# A nanobody against a RelE/ParE family toxin

An arginine projects from a helix of this target, with serines and a glutamine nearby and a hydrophobic patch beyond them. The protein is a type II toxin-antitoxin system RelE/ParE family toxin from Haliscomenobacter sp., and the binder was a nanobody. Every structure here, and every gain, loss or tie, was computed rather than measured.

The target sequence: MVNMFKVIFGKKARQDLQEISSYHRKTASPQVAKKVLKGIVDSAKKLQTFPHRKPILPGTEDRSSPVRYTKKWSFKILFSIFEDKKQVEILRIKHDKELPEKTIESVK

The starting nanobody: QVQLVESGGGLAKPGGSLRLSCVATGTIFSKYNPGWYRQAPGKDRELVAEILTGGRINYADSVKGRFTISRDDAKNAVYLQMSDLKSEDTAVYYCNIMRLEIEEVDFDENDYWGQGTRVTVSS

Co-folded model of the target and the binder:
Amino acid sequence: MVNMFKVIFGKKARQDLQEISSYHRKTASPQVAKKVLKGIVDSAKKLQTFPHRKPILPGTEDRSSPVRYTKKWSFKILFSIFEDKKQVEILRIKHDKELPEKTIESVK
Amino acid sequence: QVQLVESGGGLAKPGGSLRLSCVATGTIFSKYNPGWYRQAPGKDRELVAEILTGGRINYADSVKGRFTISRDDAKNAVYLQMSDLKSEDTAVYYCNIMRLEIEEVDFDENDYWGQGTRVTVSS
């Protein structure tokens, strides 16, 4: 039987999505912004299955729930797995060019 | 049925001022992020200003320092105070409200637009 996890977007991740949407509405169009958000959300929802296959974010290995990531376009989708709850919590959605120290800080 | 009605457009001289208003009916306005867009003849619709969740305000670079967006949830309204108007501000201005739903990625279902109000800036 395939383990199915419930994917939940945390408060900071929801704020990140709003900022990404706002950026693309400003620099491109509402239609592009909707497309970008849909792609990110759809990728995050795929973490319902096999979320442990995704790499651990360097610098978080010693946590009780290490932070993992998956990529969509230029974005990293940061998440943790909570086995006892059968949940994946999306913590942040960050741009690829962000410095590693700032990415680790964003999930503390 | 959600409806957005803009008003306050018209003719202004360069350096002048106009105040746009948009009143929403048929929904709980306070749950939405309101904004103003504009479309000049022959150009794509562009963001002018918006109020995001948490109250942060985002402006197009071309209007920063000249335009101010505000909202009044008791009146179900969003406003755009336009000052130091320039000829390049000539456009049809559209009110928008949007609500981001994580489990619904289709923003057309949570995205409403007014019919627009015309602003003309000419000498």
């Amino acid at each position: 039987m395939v383990n199915m996890f419930k994917v939940i977007f945390g408060k900071k991740a929801r704020q990140d999505l709003q900022e990404i949407s706002s950026y693309h509405r400003k620099t491109a169009s509402p239609q592009v912004a909707k497309k970008v958000l849909k792609g990110i959300v759809d990728s995050a929802k795929k973490l319902q299955t096999f979320p442990h296959r995704k790499p651990i974010l360097p610098g978080t290995e010693d946590r009780s729930s290490p932070v993992r990531y998956t990529k969509k376009w230029s974005f990293k989708i940061l998440f943790s797995i909570f086995e006892d709850k059968k949940q994946v919590e999306i913590l942040r959605i960050k741009h690829d060019k962000e410095l590693p120290e700032k990415t680790i800080e964003s999930v503390k | 049925q959600v409806q957005l009605v803009e008003s306050g457009g018209g003719l202004a001289k360069p350096g002048g001022s106009l105040r746009l208003s948009c009143v929403a009916t048929g929904t709980i306005f306070s749950k939405y992020n309101p904004g103003w867009y504009r479309q000049a003849p022959g150009k794509d619709r562009e963001l002018v200003a918006e109020i995001l969740t948490g109250g942060r305000i985002n402006y197009a670079d071309s209007v920063k320092g000249r335009f101010t967006i505000s909202r009044d949830d008791a009146k179900n309204a969003v406003y755009l105070q336009m000052s130091d108007l320039k000829s390049e501000d000539t456009a049809v201005y559209y009110c928008n409200i949007m609500r981001l739903e994580i489990e619904e990625v289709d923003f057309d279902e949570n995205d409403y637009w007014g019919q627009g109000t015309r602003v003309t800036v000419s000498s």

Numbering runs sequentially along each chain, not by an antibody scheme. That arginine, target R25, began in a salt bridge with binder E50. The binder's CDR2 loop lay along target Q18, E19, S22 and K26, while CDR3 covered target F9, L17 and L37. A script chose edits to the binder, and each variant was compared with the parent sequence, meaning the best design so far.

## E to L at position 50 and D to Q at position 111

Binder E50, in CDR2, hydrogen-bonded to target S22 besides pairing with R25, and binder D111, in CDR3, paired with target K34. The variant ranked far worse. No reliable pose emerged, plausibly because two acids facing a basic surface had gone at once.

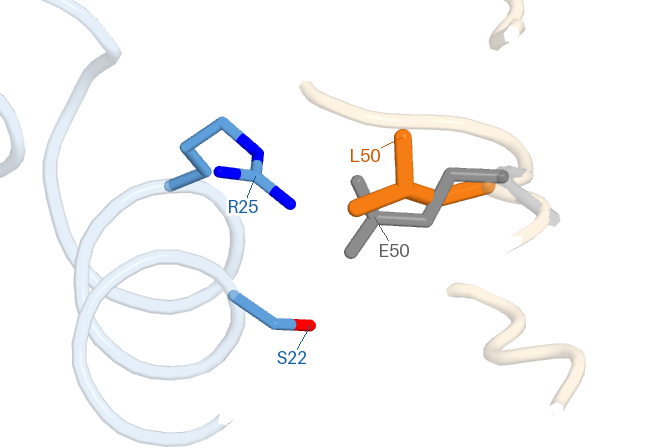
E to L at position 50, overlaid on the earlier pose near target S22 and R25, with the old side chain gray, the new one orange and target residues blue. The close-ups each come from a single predicted structure, whose polar contacts are dashed; only those that persist from model to model count as bonds in the text.

## R to F at position 56

In CDR2, binder R56 formed a salt bridge with target E19. The edit was predicted to impair binding. Phenylalanine found no lasting contact, and an uncharged ring presumably offered the acid little.

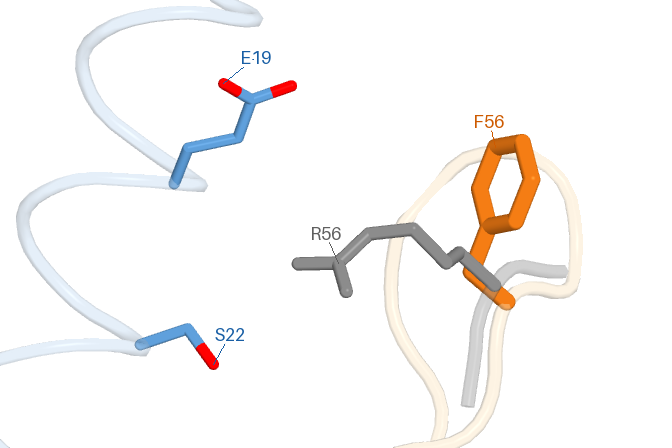
R to F at position 56, with target E19 and S22.

## G to N at position 54 and N to V at position 58

Within CDR2, binder G54 had no stable contact, and N58 hydrogen-bonded to target S22. This pair ranked better and became the parent sequence. Binder N54 stayed free, while V58 rested against target K26, perhaps suiting the lysine's hydrocarbon stem. The backbone hydrogen bond to target Q18 passed from binder T53 to L100, and binder E104 gained one with target F9. Neither edit could be credited alone.

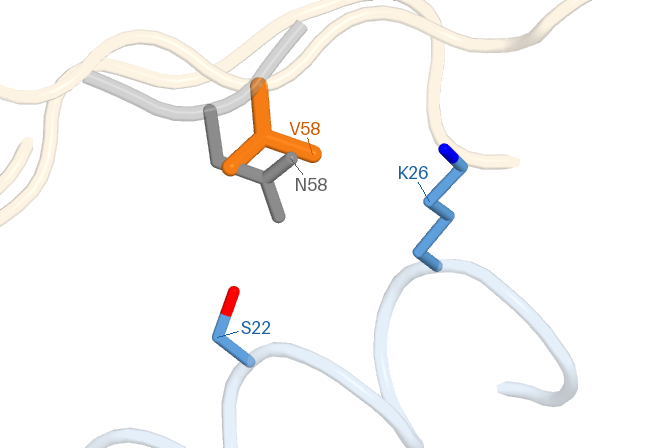
N to V at position 58, with target S22 and K26.

## K to L at position 31 and L to I at position 100

Binder K31, in CDR1, had no regular partner; L100, in CDR3, lay against target Q18 and L37, with a backbone hydrogen bond to Q18. Predicted binding improved, and both edits were carried forward. Binder L31 remained unengaged, I100 kept the contact with target L37, and N33 regained a hydrogen bond to target Q18. Isoleucine's branching may have fitted better, though the edits were not separated.

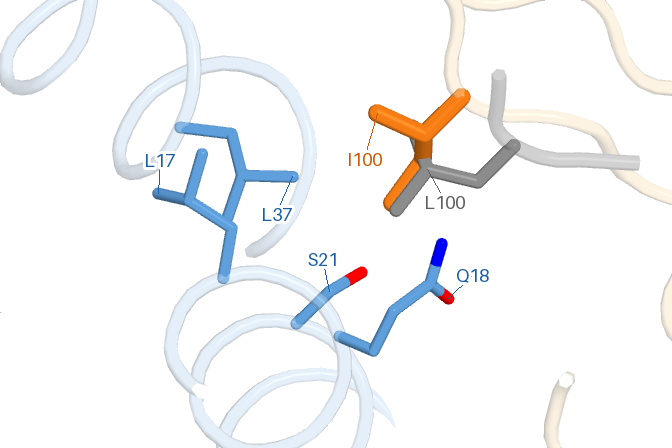
L to I at position 100, with target L17, Q18, S21 and L37.

## E to F at position 50 and F to P at position 107

Binder E50 still engaged target S22 and R25, while F107, in CDR3, covered target L37, K38 and V41. The result ranked far worse, without a dependable pose. Losing a polar partner, removing a broad ring or constraining the loop with proline could each have contributed.

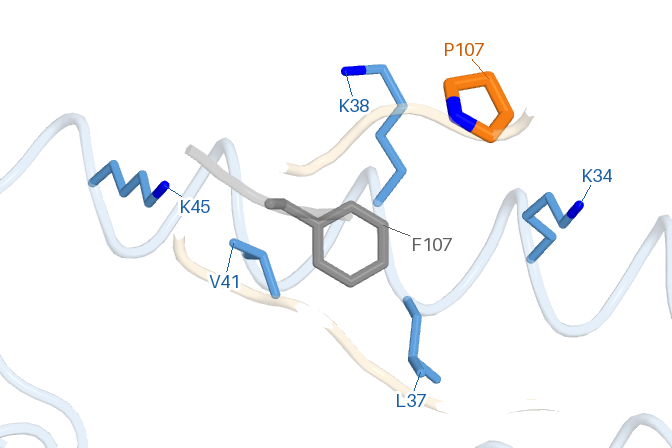
F to P at position 107, overlaid on the earlier pose near target L37, K38 and V41.

## M to R at position 98

Binder M98, in CDR3, leaned against target R25. The ranking was essentially unchanged, and the parent sequence stayed. The new arginine hydrogen-bonded to target S21 but put its positive charge beside R25, so gain and cost may have cancelled.

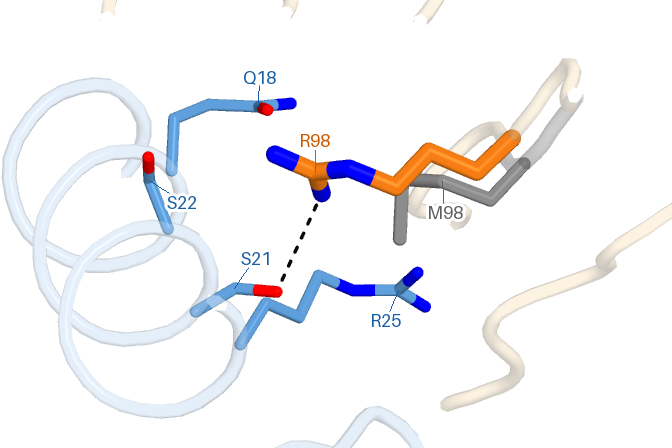
M to R at position 98, with target S21 and R25.

## V to W at position 58 and I to L at position 102

Binder V58 now only grazed target S22 and K26. In CDR3, I102 touched target F9 and L17 and made a backbone hydrogen bond to R14. Together the edits were predicted to impair binding severely. Binder W58 met target K26 and L102 kept its hydrophobic neighbours, but binder N33, L52 and Y59 all lost contacts. The bulky tryptophan may have displaced CDR2.

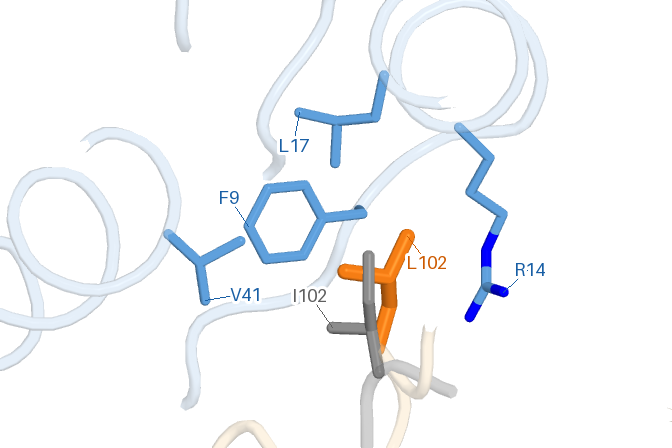
I to L at position 102, with target F9, R14 and L17.

## D to E at position 106 and E to K at position 109

In CDR3, binder D106 had a backbone hydrogen bond to target K45, and E109 lay against target K34. The variant ranked about level and was not kept. Neither replacement held a contact, but binder E103 paired with target R14 and I102 bonded to K45, which may have compensated.

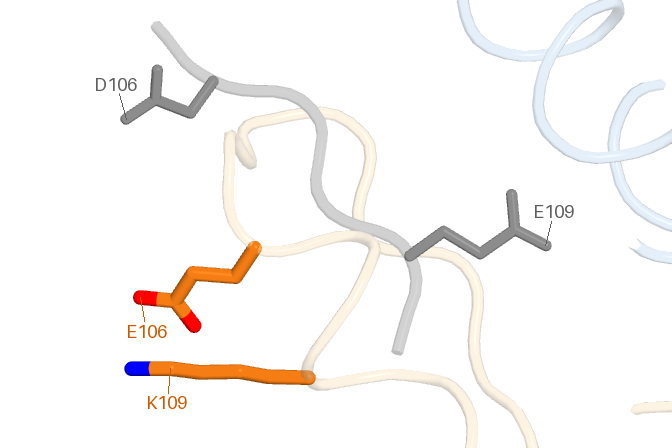
D to E at position 106 and E to K at position 109, with the old binder overlaid on the new pose and no target residue near enough to draw.

## E to G at position 104

Binder E104, in CDR3, rested against target K6 and formed a salt bridge with it. The edit was predicted to improve binding, giving a new parent sequence. Glycine merely brushed target V7 and F9. Elsewhere, target R25 exchanged binder E50 for Y37 and E109, and E109 also hydrogen-bonded to target S21. Glycine's flexibility may have let the loop settle differently, outweighing the lost charge pairs.

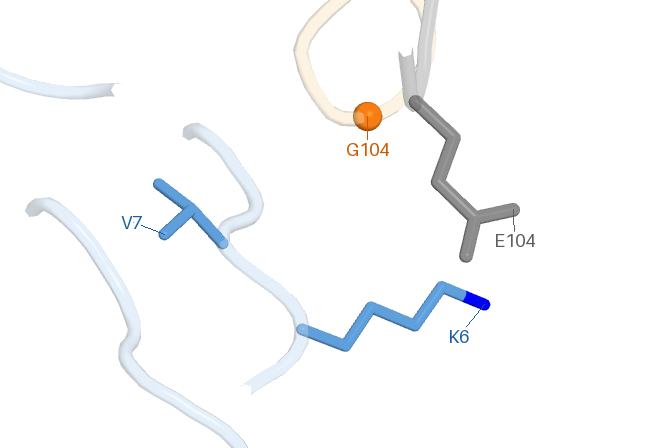
E to G at position 104, with target K6 and V7.

## R to K at position 56 and D to E at position 111

Binder R56 paired with target E19, and D111 now bridged both target R25 and K34. Although both charges were preserved, the variant ranked worse. Binder K56 hardly reached target E19, and E111 only skimmed target P30. These salt bridges apparently depended on shape and reach as well as charge.

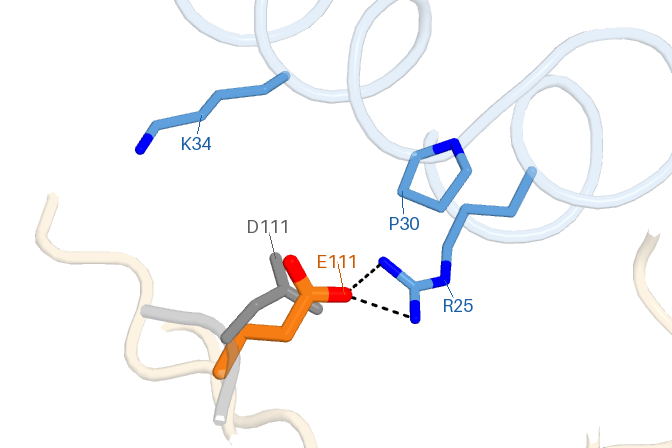
D to E at position 111, with target R25, P30 and K34.

## I to V at position 100

Binder I100 sat against target Q18 and L37. Removing one carbon was predicted to impair binding sharply. Valine kept L37 but lost Q18, and binder Y37 and D111 let go of target R25. The smaller side chain probably underfilled the space, shifting its polar neighbours.

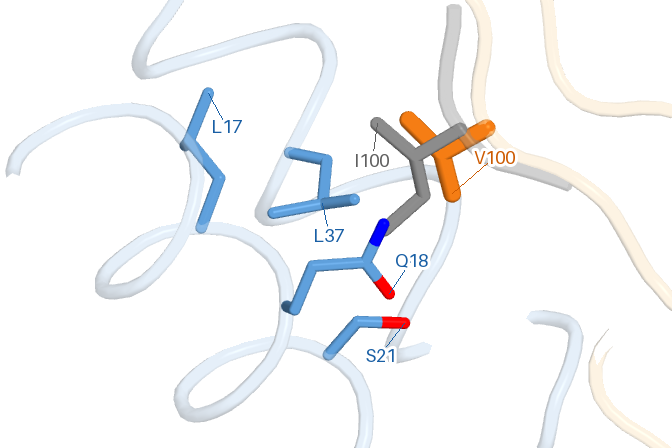
I to V at position 100, with target Q18 and L37.

## M to L at position 98 and E to I at position 101

Binder M98 touched target R25, whereas E101, also in CDR3, had no consistent partner. Predicted binding hardly moved, so the parent sequence stood. Leucine took over the contact and binder I101 stayed free, suggesting tolerance at both positions.

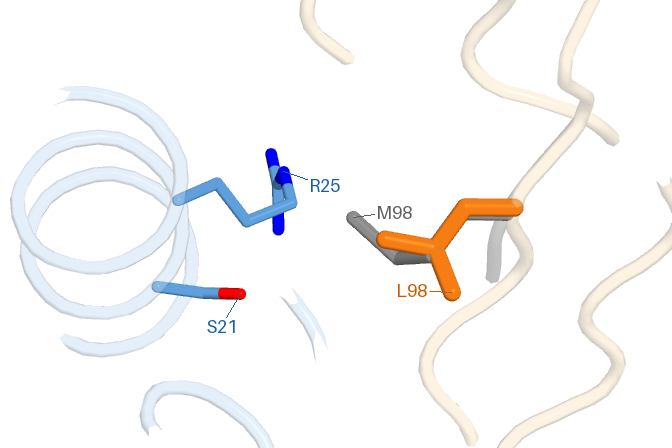
M to L at position 98, with target S21 and R25.

## M to L at position 98 and N to E at position 110

Binder M98 again started against target R25, and N110, in CDR3, held no contact. This variant ranked about the same and was set aside. Leucine again met R25, while the added acid found no partner, which probably explained why it brought no benefit.

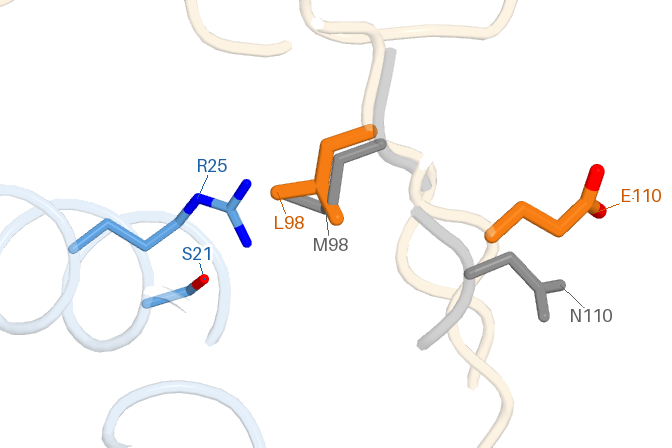
M to L at position 98 and N to E at position 110, with target S21 and R25.

## I to F at position 100 and F to I at position 107

Binder I100 contacted target Q18 and L37, and F107 spanned target L37, K38 and V41. The swap ranked worse. Binder F100 additionally reached target S21, and I107 moved toward target F9 and L17, but binder N33, Y37 and D111 lost polar contacts. The redistributed bulk may have unsettled them.

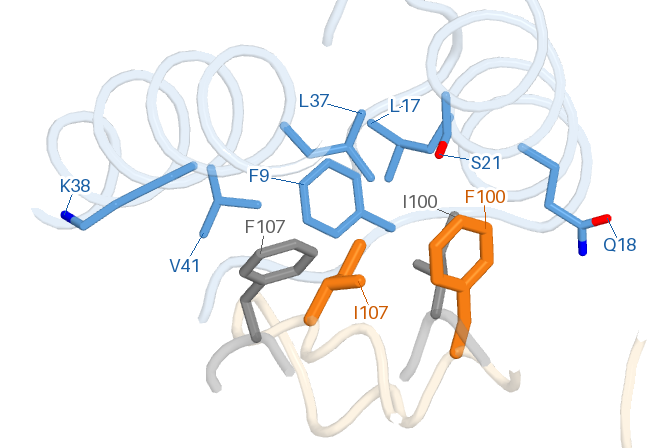
I to F at position 100 and F to I at position 107, with target F9, L17, Q18, S21, L37, K38 and V41.

## N to E at position 33 and M to E at position 98

Binder N33, in CDR1, hydrogen-bonded to target Q18, and M98 adjoined target R25. The pair ranked far worse, and no convincing pose was found. Even near an arginine, enclosing two more acids may have been costly, though either edit could have been responsible.

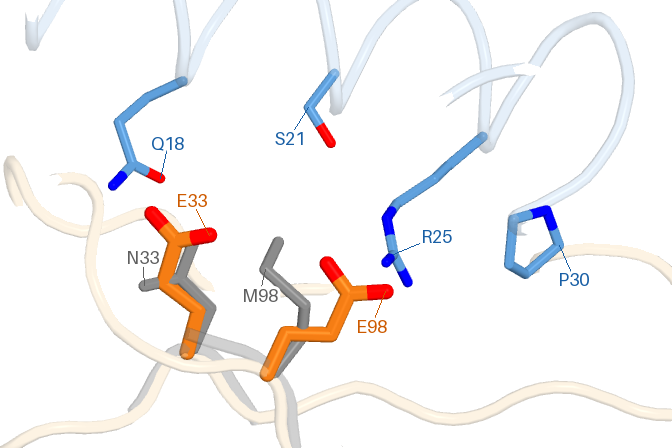
N to E at position 33 and M to E at position 98, overlaid on the earlier pose near target Q18 and R25.

## D to E at position 111

Binder D111 bridged target R25 and K34. On its own, this edit was predicted to impair binding. Glutamate lost both bridges, and binder Y37 and E109 also released R25. The extra carbon likely misplaced the charge, and could have sufficed to explain the earlier loss alongside K at position 56.

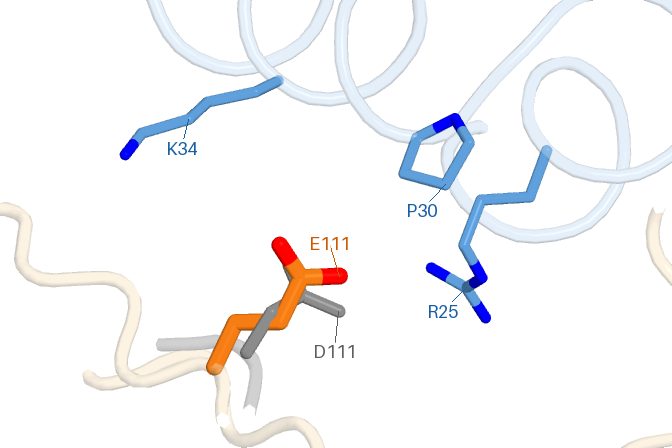
D to E at position 111, with target R25, P30 and K34.

## Y to F at position 59 and F to Y at position 107

Binder Y59, in CDR2, made a backbone hydrogen bond to target K26, and F107 covered target L37, K38 and V41. The ranking held steady, and the edits were not adopted. Both replacements kept those contacts, so a hydroxyl seemed to matter little at either position.

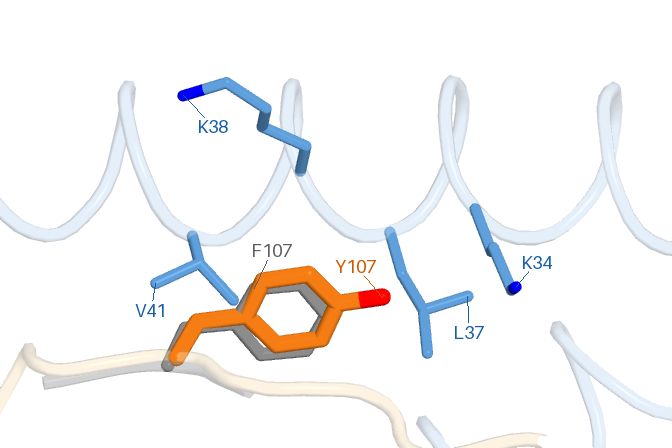
F to Y at position 107, with target L37, K38 and V41.

## N to L at position 54 and F to W at position 107

Binder N54 lightly touched target E19, while F107 occupied its usual patch. This combination ranked worse. Binder L54 grazed target Q15 and W107 retained the patch, but Y37 and E109 lost target R25. The larger ring may have nudged CDR3, although its effect was not isolated.

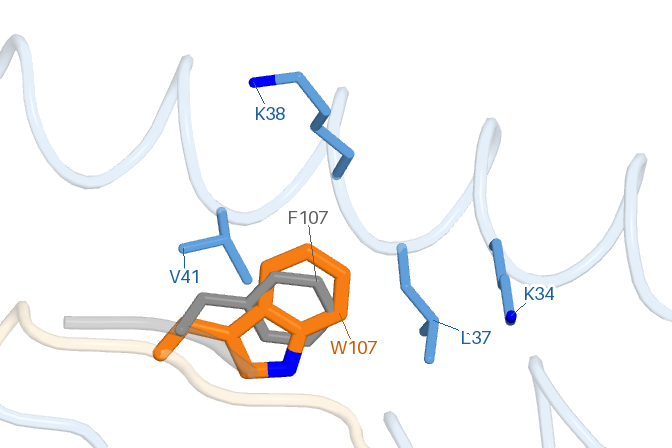
F to W at position 107, with target L37, K38 and V41.

## L to F at position 52 and Y to R at position 59

In CDR2, binder L52 rested on target S22, and Y59 bonded through the backbone to target K26. Binding was predicted to be greatly impaired. Binder F52 added target E19 and R59 kept the backbone bond, yet binder N33 lost target Q18 and D111 lost K34. Crowding by the ring or extra positive charge near K26 might have been the cause.

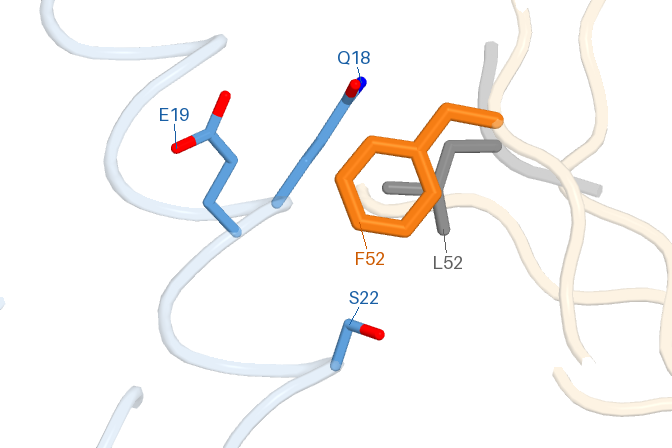
L to F at position 52, with target Q18, E19 and S22.

## The best design and what the target wanted

The best design carried K to L at position 31, G to N at position 54, N to V at position 58, L to I at position 100 and E to G at position 104. It ranked far better than the start, with a confidently predicted interface.

Its sequence: QVQLVESGGGLAKPGGSLRLSCVATGTIFSLYNPGWYRQAPGKDRELVAEILTNGRIVYADSVKGRFTISRDDAKNAVYLQMSDLKSEDTAVYYCNIMRIEIEGVDFDENDYWGQGTRVTVSS

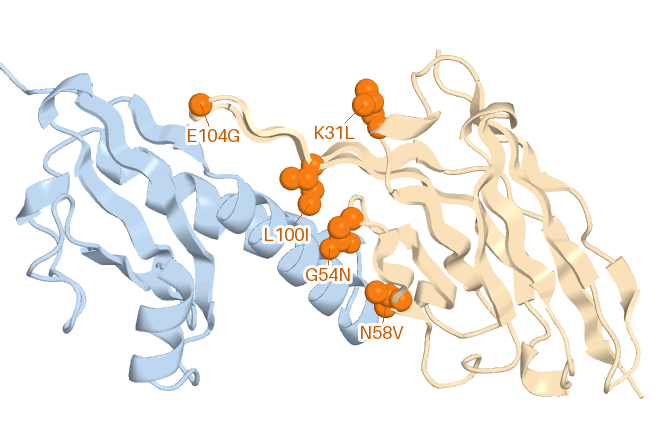
The final complex, with the target pale blue, the binder pale orange and side chains that differ from the start as orange spheres.

The predictions favored hydrophobic side chains of closely matched size in the binder's CDR3: isoleucine at 100 against target Q18 and L37, isoleucine at 102 by F9, and phenylalanine or tyrosine at 107 over L37, K38 and V41. Glycine was preferred at 104, while position 98 accepted methionine, leucine or arginine.

Around that core, they favored precisely placed polar groups: aspartate at binder position 111 for target R25 and K34, and arginine at 56 for target E19. Binder N33 and E50, facing target Q18 and S22, seemed worth keeping, though they were only changed alongside other edits.

The edits to avoid, by these predictions, were shortening position 100, lengthening the acid at 111 and putting phenylalanine at 56. Combinations that put large rings at 52 or 58, proline or tryptophan at 107, or acids at 33 and 98 also ranked worse.